Single swaps in a minibinder against an Impact N-terminal domain-containing protein

Target, an Impact N-terminal domain-containing protein from the Terrabacteria group (possibly a single domain): MLLNEFELTIKKSKFIGLLYKIDTEEDIKKILSDVKGKHPKAKHFPYAYILGSSAGKTDDKEPHNSAGMQIYNILNYNNLNSHLLIIIRYFGGTKLGASNLLRTYLEVAKNVTKKITN

Starting minibinder, 66 residues: QNQKIFLYMYAVLYFRGILDNKDFDELEKLILAGDKEKIRKLIEKQAKKKKVEISEKELNKFLSLV

Predicted structure:
């Protein structure tokens, strides 16, 4: 179930954060498939989830630990078990640099989770 | 492991509104050095500047990761 979304644009790249409540690992597979189908021109779909004692994360070809780890850290800090957070990136032609990209993913994760953590 | 501690602490303090983009490099340096006293001073200074409350208990919990 989609709980929240947040969008920002920086240096012509667009980032869309999507926060889901999930019940099973099959939910994760179905949501990822659906999101990728709705965004065929997006370059990256980094995500993280926590589901019971299981967790997963990926940078989806972004720089190591720039996206998936930051998404996971926000989920974990806020005790968001049974949640999946996907951040979709459309590359806009201007490089952000690794540290700025990390901070951008963190900003999206922060904003998309704030409504449910206050 | 110190890099993971840095990434976690930065993410959480950023989420809390205590640290911003300008604090990234300084926090990384201090965590990799294990300098708990300087890390505490950075967090306290920035929390005061940003007018975000942080309890002694919370601060000690962060510092225990280092």
């Amino acid at each position: 179930m989609l709980l929240n979304e947040f969008e920002l644009t920086i240096k012509k790249s667009k980032f869309i954060g999507l926060l889901y409540k999930i019940d099973t690992e099959e939910d994760i597979k179905k949501i990822l498939s659906d999101v990728k189908g709705k965004h065929p021109k997006a370059k990256h779909f980094p995500y993280a989830y926590i589901l019971g004692s299981s967790a997963g994360k990926t940078d989806d070809k972004e720089p190591h630990n720039s996206a998936g780890m930051q998404i996971y850290n926000i989920l974990n800090y806020n005790n968001l078990n049974s949640h999946l957070l996907i951040i979709i990136r459309y590359f806009g032609g201007t490089k952000l640099g690794a540290s700025n990209l990390l901070r951008t993913y963190l900003e999206v994760a922060k904003n998309v989770t704030k409504k449910i953590t206050n | 492991q110190n890099q993971k501690i840095f990434l976690y602490m930065y993410a959480v303090l950023y989420f809390r509104g205590i640290l911003d983009n300008k604090d990234f490099d300084e926090l990384e340096k201090l965590i990799l050095a294990g300098d708990k006293e300087k890390i505490r001073k950075l967090i306290e200074k920035q929390a005061k500047k940003k007018k975000v409350e942080i309890s002694e208990k919370e601060l000690n919990k962060f510092l225990s990761l280092v």

The site was largely helical, and the binder met it mainly through helix 1. Binder Lys4, Leu7 and Tyr8 lay against target Met69, Asn65 and Asn73, respectively, while binder Val12 and Arg16 met target Tyr77. Binder Tyr10, Ala11 and Tyr14 faced a stretch bearing target Arg103, Leu106, Glu107 and Lys110, and binder Phe15 reached between target Ile74 and Lys110. From binder helix 2, Asn21 and Phe24 contacted the region around target Arg103.

Computation, not experiment, underlay every structure and every effect on binding described here. Each mutant was made from and compared with the parent, meaning the best design at that point.

(1) Predicted affinity after L19I stood about level with that of the parent, which was retained. Position 19 lay in a binder loop, where neither leucine nor isoleucine kept steady contact with the target. Moving the branch point of this hydrophobic side chain apparently mattered little to the interface.

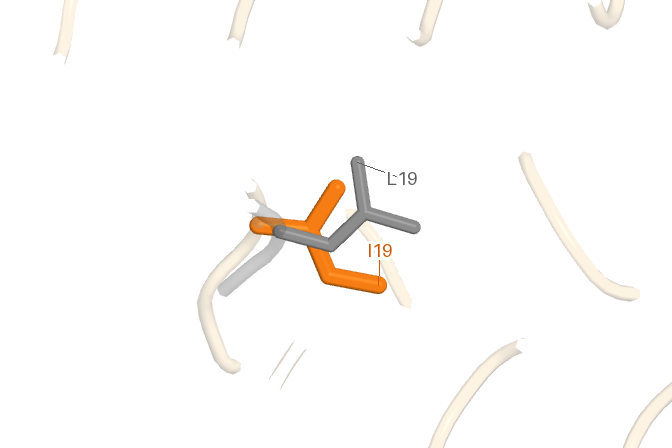
The L19I swap, with the old side chain in gray and the new in orange; target residues, blue in other close-ups, are too distant to appear. Only one of the repeated predictions is pictured each time, with dashes for its possible hydrogen bonds; the text goes by what most predictions agree on, which may be fewer bonds.

(2) The Q3E mutant showed essentially unchanged modelled binding and was not carried forward. Gln3, near the start of binder helix 1, had no persistent target partner, and neither did Glu3. The added negative charge presumably had little within reach to attract or repel.

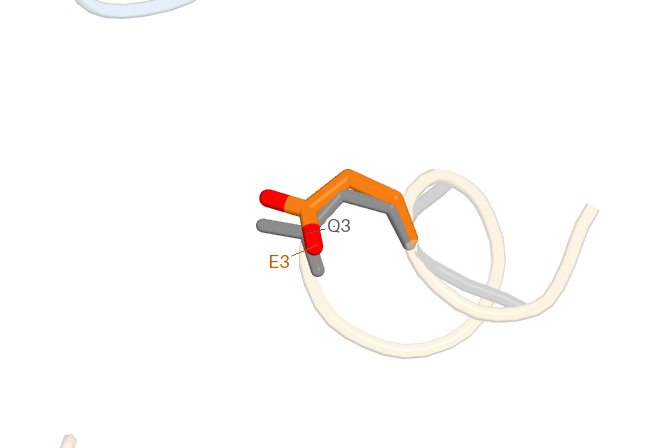
The Q3E swap, with no target residue near enough to be drawn.

(3) Introducing R16F into the binder sharply lowered its predicted affinity, and the parent was kept. Arg16 in helix 1 had rested against target Tyr77 and hydrogen-bonded to it. The phenylalanine mutant could not be placed reliably on the target, so its contacts were unknown. A rigid ring may have fitted poorly where the flexible arginine had lain.

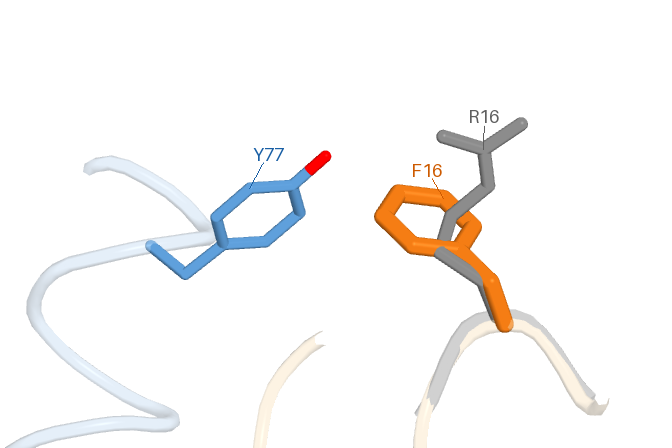
The R16F swap beside target Tyr77.

(4) The R16L mutant's affinity was estimated to be close to that of the parent, so Arg16 stayed. Leucine preserved the packing against target Tyr77 but could not form the hydrogen bond. That bond therefore seemed dispensable, and the loss with phenylalanine more likely reflected the size or shape of the ring.

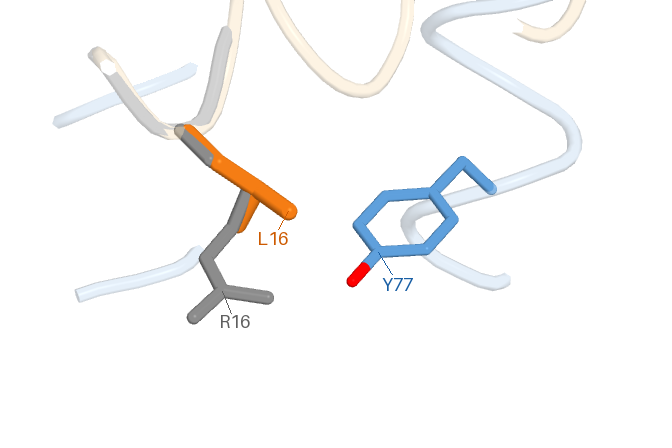
The R16L swap beside target Tyr77.

(5) Computed affinity after F15D stood far below that of the parent, and the swap was discarded. Phe15 in binder helix 1 had contacted target Ile74, Tyr77, Asn78, Lys110, Lys114 and Thr117. With aspartate, no dependable binding arrangement emerged. Despite the nearby lysines, this patch appeared to need a nonpolar partner, probably because shielding a carboxylate from water beside Ile74 is costly.

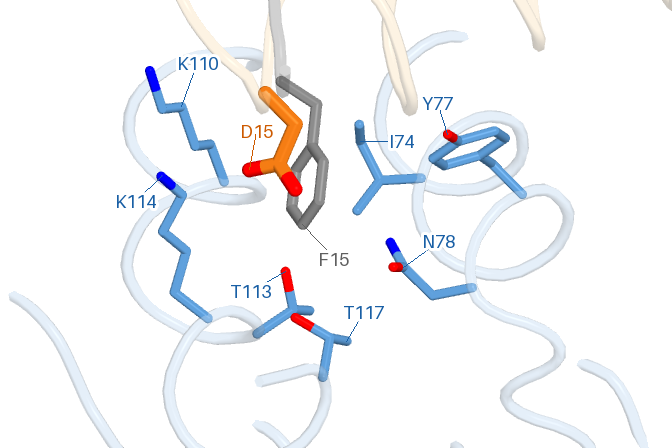
The F15D mutant laid onto the parent's pose, with target residues including Ile74, Tyr77, Asn78, Lys110 and Lys114.

(6) The Y14K mutant showed reduced predicted binding and was set aside. Tyr14 in helix 1 had lain against target Leu106, Glu107 and Lys110, with a hydrogen bond to Glu107 and a backbone hydrogen bond to Lys110. Lysine formed a salt bridge with Glu107 and retained the Leu106 contact and the backbone bond, but no longer packed against Lys110. Binder Arg16 also lost its hydrogen bond to target Tyr77. The new charge pair apparently did not make up for removing the ring.

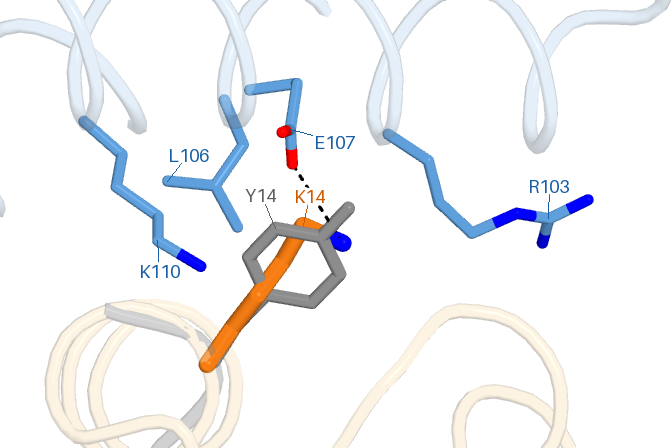
The Y14K swap with target Arg103, Leu106, Glu107 and Lys110.

(7) Introducing A11L greatly lowered the binder's expected affinity, so alanine was retained. Ala11, on the contact face of helix 1, had set its methyl group against target Leu106. The leucine mutant's position on the target was too uncertain to assign contacts. The likeliest explanation was crowding, since a larger side chain would hold closely approaching helices apart.

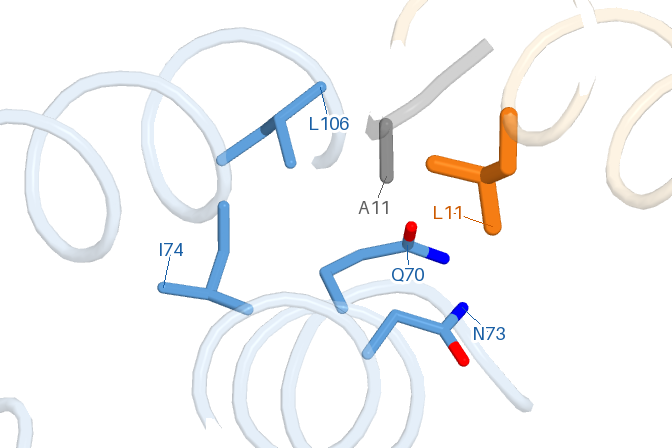
The A11L swap with target Gln70, Asn73, Ile74 and Leu106.

(8) The F15V mutant's affinity was estimated to be higher than that of the parent, and it became the new parent. Valine kept the contacts with target Ile74 and Lys110 but gave up those with Tyr77, Asn78, Lys114 and Thr117. Binder Tyr14 also lost its packing and backbone hydrogen bond with target Lys110. These losses did not explain the gain. A compact hydrophobic residue may have let helix 1 seat better while preserving the nonpolar character that aspartate had removed.

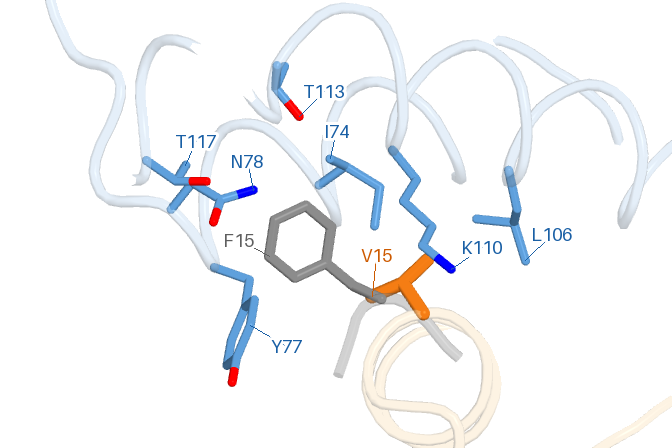
The F15V swap with target residues including Ile74, Tyr77, Leu106 and Lys110.

(9) Modelled affinity after N21E stood above that of the parent, and the swap was carried forward with F15V. Asn21 in binder helix 2 had hydrogen-bonded to target Arg103 in the starting design but only rested against it in the Val15 parent. Glu21 made the same kind of contact. Attraction between its negative charge and the arginine was a plausible cause of the gain, although no salt bridge was seen.

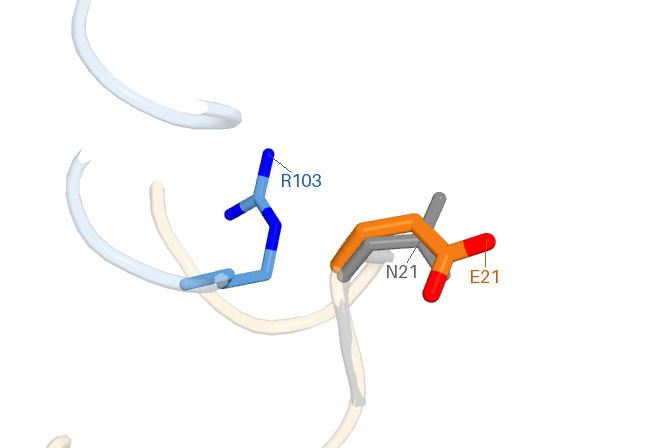
The N21E swap beside target Arg103.

(10) The Y14F mutant showed little change in computed binding, and the parent kept its tyrosine. In this parent, Tyr14 contacted target Arg103, Leu106 and Glu107 and hydrogen-bonded to Glu107. Phenylalanine, lacking the hydroxyl, kept only Arg103 and Leu106. Taken with Y14K, this suggested that the aromatic ring mattered more than a polar link to Glu107.

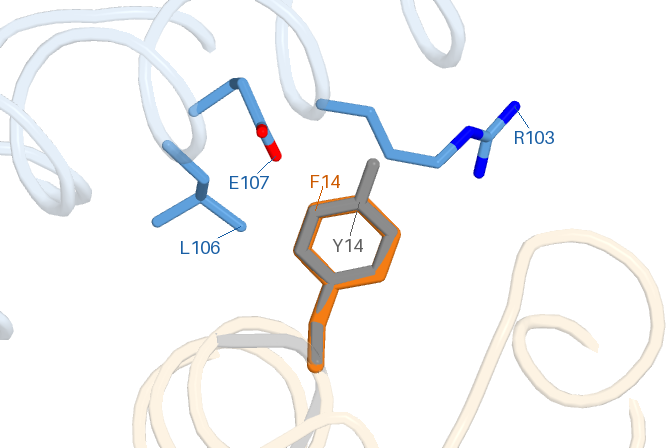
The Y14F swap with target Arg103, Leu106 and Glu107.

(11) Introducing L7F left the binder's predicted affinity about the same, and the swap was not adopted. Leu7 in helix 1 had touched target Met69 and the target loop residue Asn65. Phenylalanine kept both, reached target Leu102 and gained a backbone hydrogen bond with target Asn73, while binder Lys4 lost contact with Met69. The extra contacts may have been worth little, or been offset by that rearrangement.

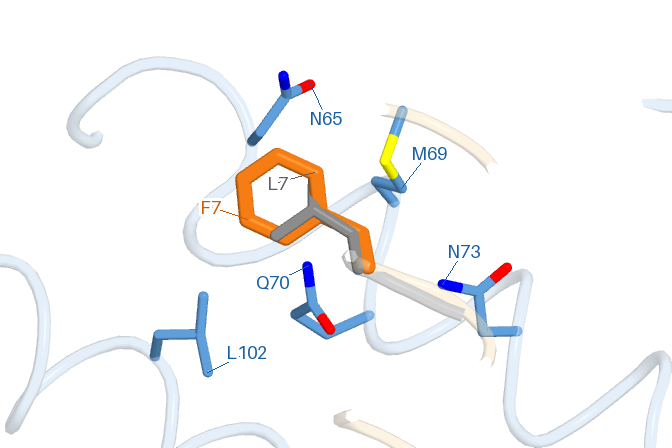
The L7F swap with target Asn65, Met69, Gln70, Asn73 and Leu102.

(12) The F24D mutant's affinity was estimated to be lower than that of the parent, which was kept. Phe24 in binder helix 2 had lain against target Leu102, whereas aspartate left that leucine and formed a salt bridge with target Arg103. As at position 14, a charge pair seemed a poor exchange for aromatic packing, perhaps because water competes for charged groups.

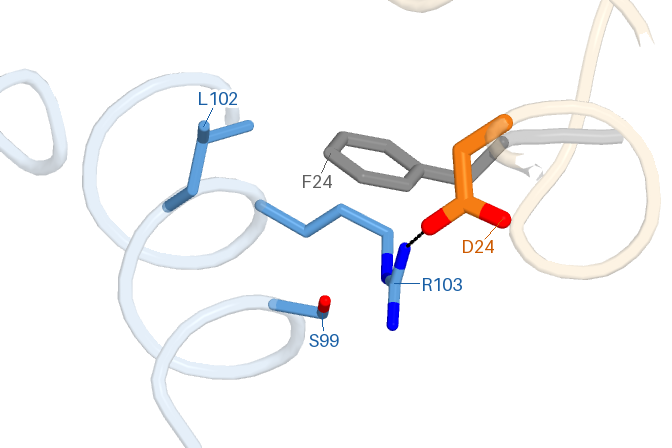
The F24D swap with target Ser99, Leu102 and Arg103.

(13) Expected affinity after Q3E, now made alongside Val15 and Glu21, stood roughly level with that of the parent, so glutamine remained. Binder Gln3 still had no lasting target contact, and Glu3 only grazed target His64 and Asn65. The position appeared too peripheral for this swap to matter in either background.

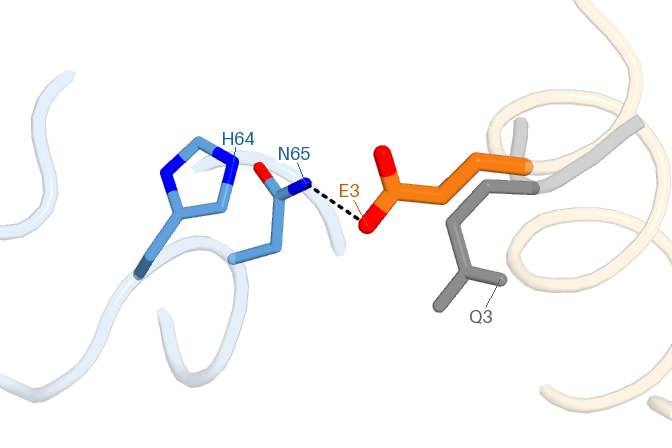
The Q3E swap with target His64 and Asn65.

(14) The K4D mutant showed about the same modelled binding as the parent and was not carried forward. Lys4, early in binder helix 1, had leaned on target Met69, which the shorter aspartate scarcely reached. Tolerance of both the reversed charge and the diminished contact implied that this lysine contributed little.

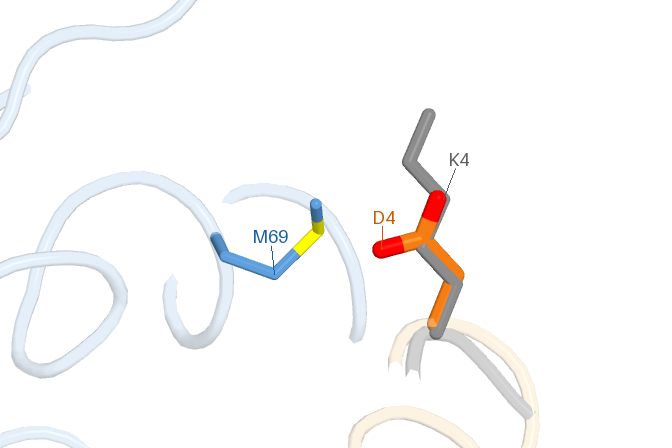
The K4D swap beside target Met69.

(15) Introducing K49E kept the binder's computed affinity near its previous level, and the parent was unchanged. Position 49 lay in binder helix 3, where neither lysine nor glutamate engaged the target consistently. Negative charge added here brought no evident benefit, which suggested that the effect of N21E was local.

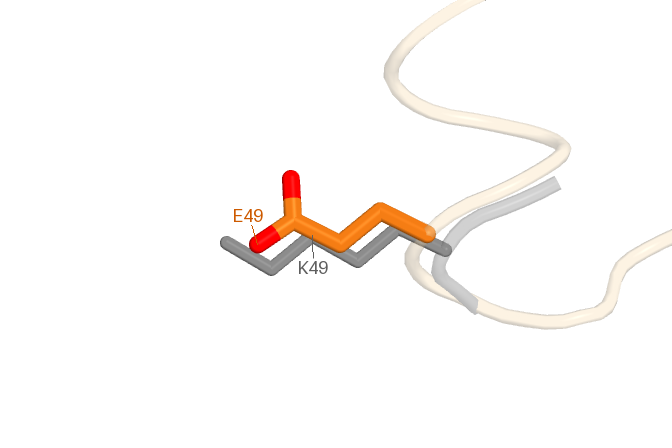
The K49E swap, with no target residue near enough to be drawn.

(16) The Y10D mutant's affinity was estimated to be far lower than that of the parent, and the swap was discarded. Tyr10 in binder helix 1 had packed against target Leu102, Arg103 and Leu106 and hydrogen-bonded to Arg103. Aspartate held no stable target contact, even with that arginine, and the binder adopted a different pose. The tyrosine probably helped set the binder's orientation, though this swap did not separate the roles of its ring and hydroxyl.

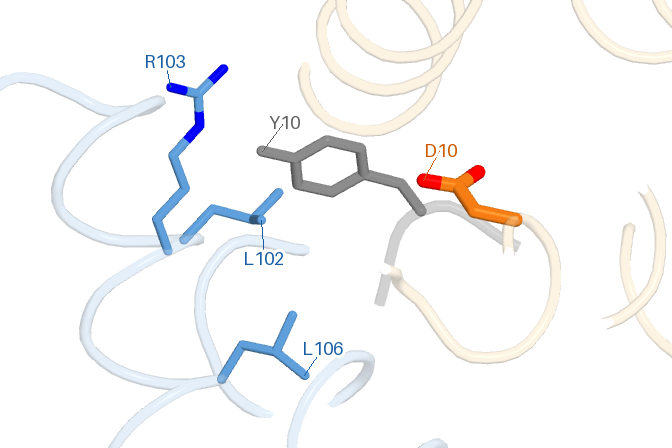
The Y10D swap with target Leu102, Arg103 and Leu106.

(17) Predicted affinity after L7Y stood about level with that of the parent, so Leu7 was retained. Like phenylalanine, tyrosine preserved the leucine's contacts with target Asn65 and Met69, reached target Leu102 and added a backbone hydrogen bond with target Asn73. This time binder Lys4 kept its contact, which made it more likely that the added interactions of either ring were simply worth little.

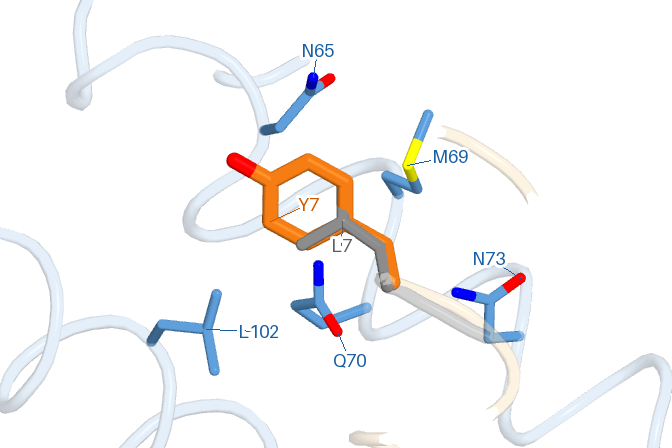
The L7Y swap with target Asn65, Met69, Gln70, Asn73 and Leu102.

The best design overall carried F15V and N21E. It was predicted to bind far better than the starting minibinder, and its interface was modelled with confidence.

Final sequence: QNQKIFLYMYAVLYVRGILDEKDFDELEKLILAGDKEKIRKLIEKQAKKKKVEISEKELNKFLSLV

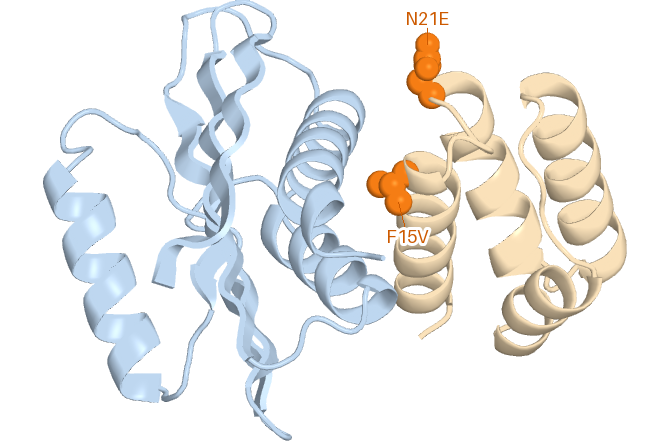
The final complex, with the target in pale blue, the binder in pale orange and the side chains changed by F15V and N21E as orange spheres.

Overall, the predictions favored a binder helix that fitted closely against target Ile74, Leu102 and Leu106, with binder positions 10, 11, 14 and 15 carrying the interface. They favored tyrosine at position 10, lying across target Leu102, Arg103 and Leu106, and the small alanine at 11, facing Leu106. Position 14 suited an aromatic ring, with or without its hydroxyl. Position 15 did best with the compact, hydrophobic valine, which in the final model touched target Ile74, Leu106 and Lys110. On binder helix 2, the predictions favored glutamate at 21 beside target Arg103 and phenylalanine at 24 against target Leu102.

Elsewhere the models were more permissive: binder position 7 accepted leucine or an aromatic ring, position 16 accepted arginine or leucine, and the swaps at 3, 4, 19 and 49 made little difference. The predictions argued against leucine at 11, phenylalanine at 16, and the charged replacements tried at 10, 14, 15 and 24, even where these formed a salt bridge. Well-sized nonpolar packing, with an acidic residue alongside it, appeared to serve predicted binding better than simply adding contacts.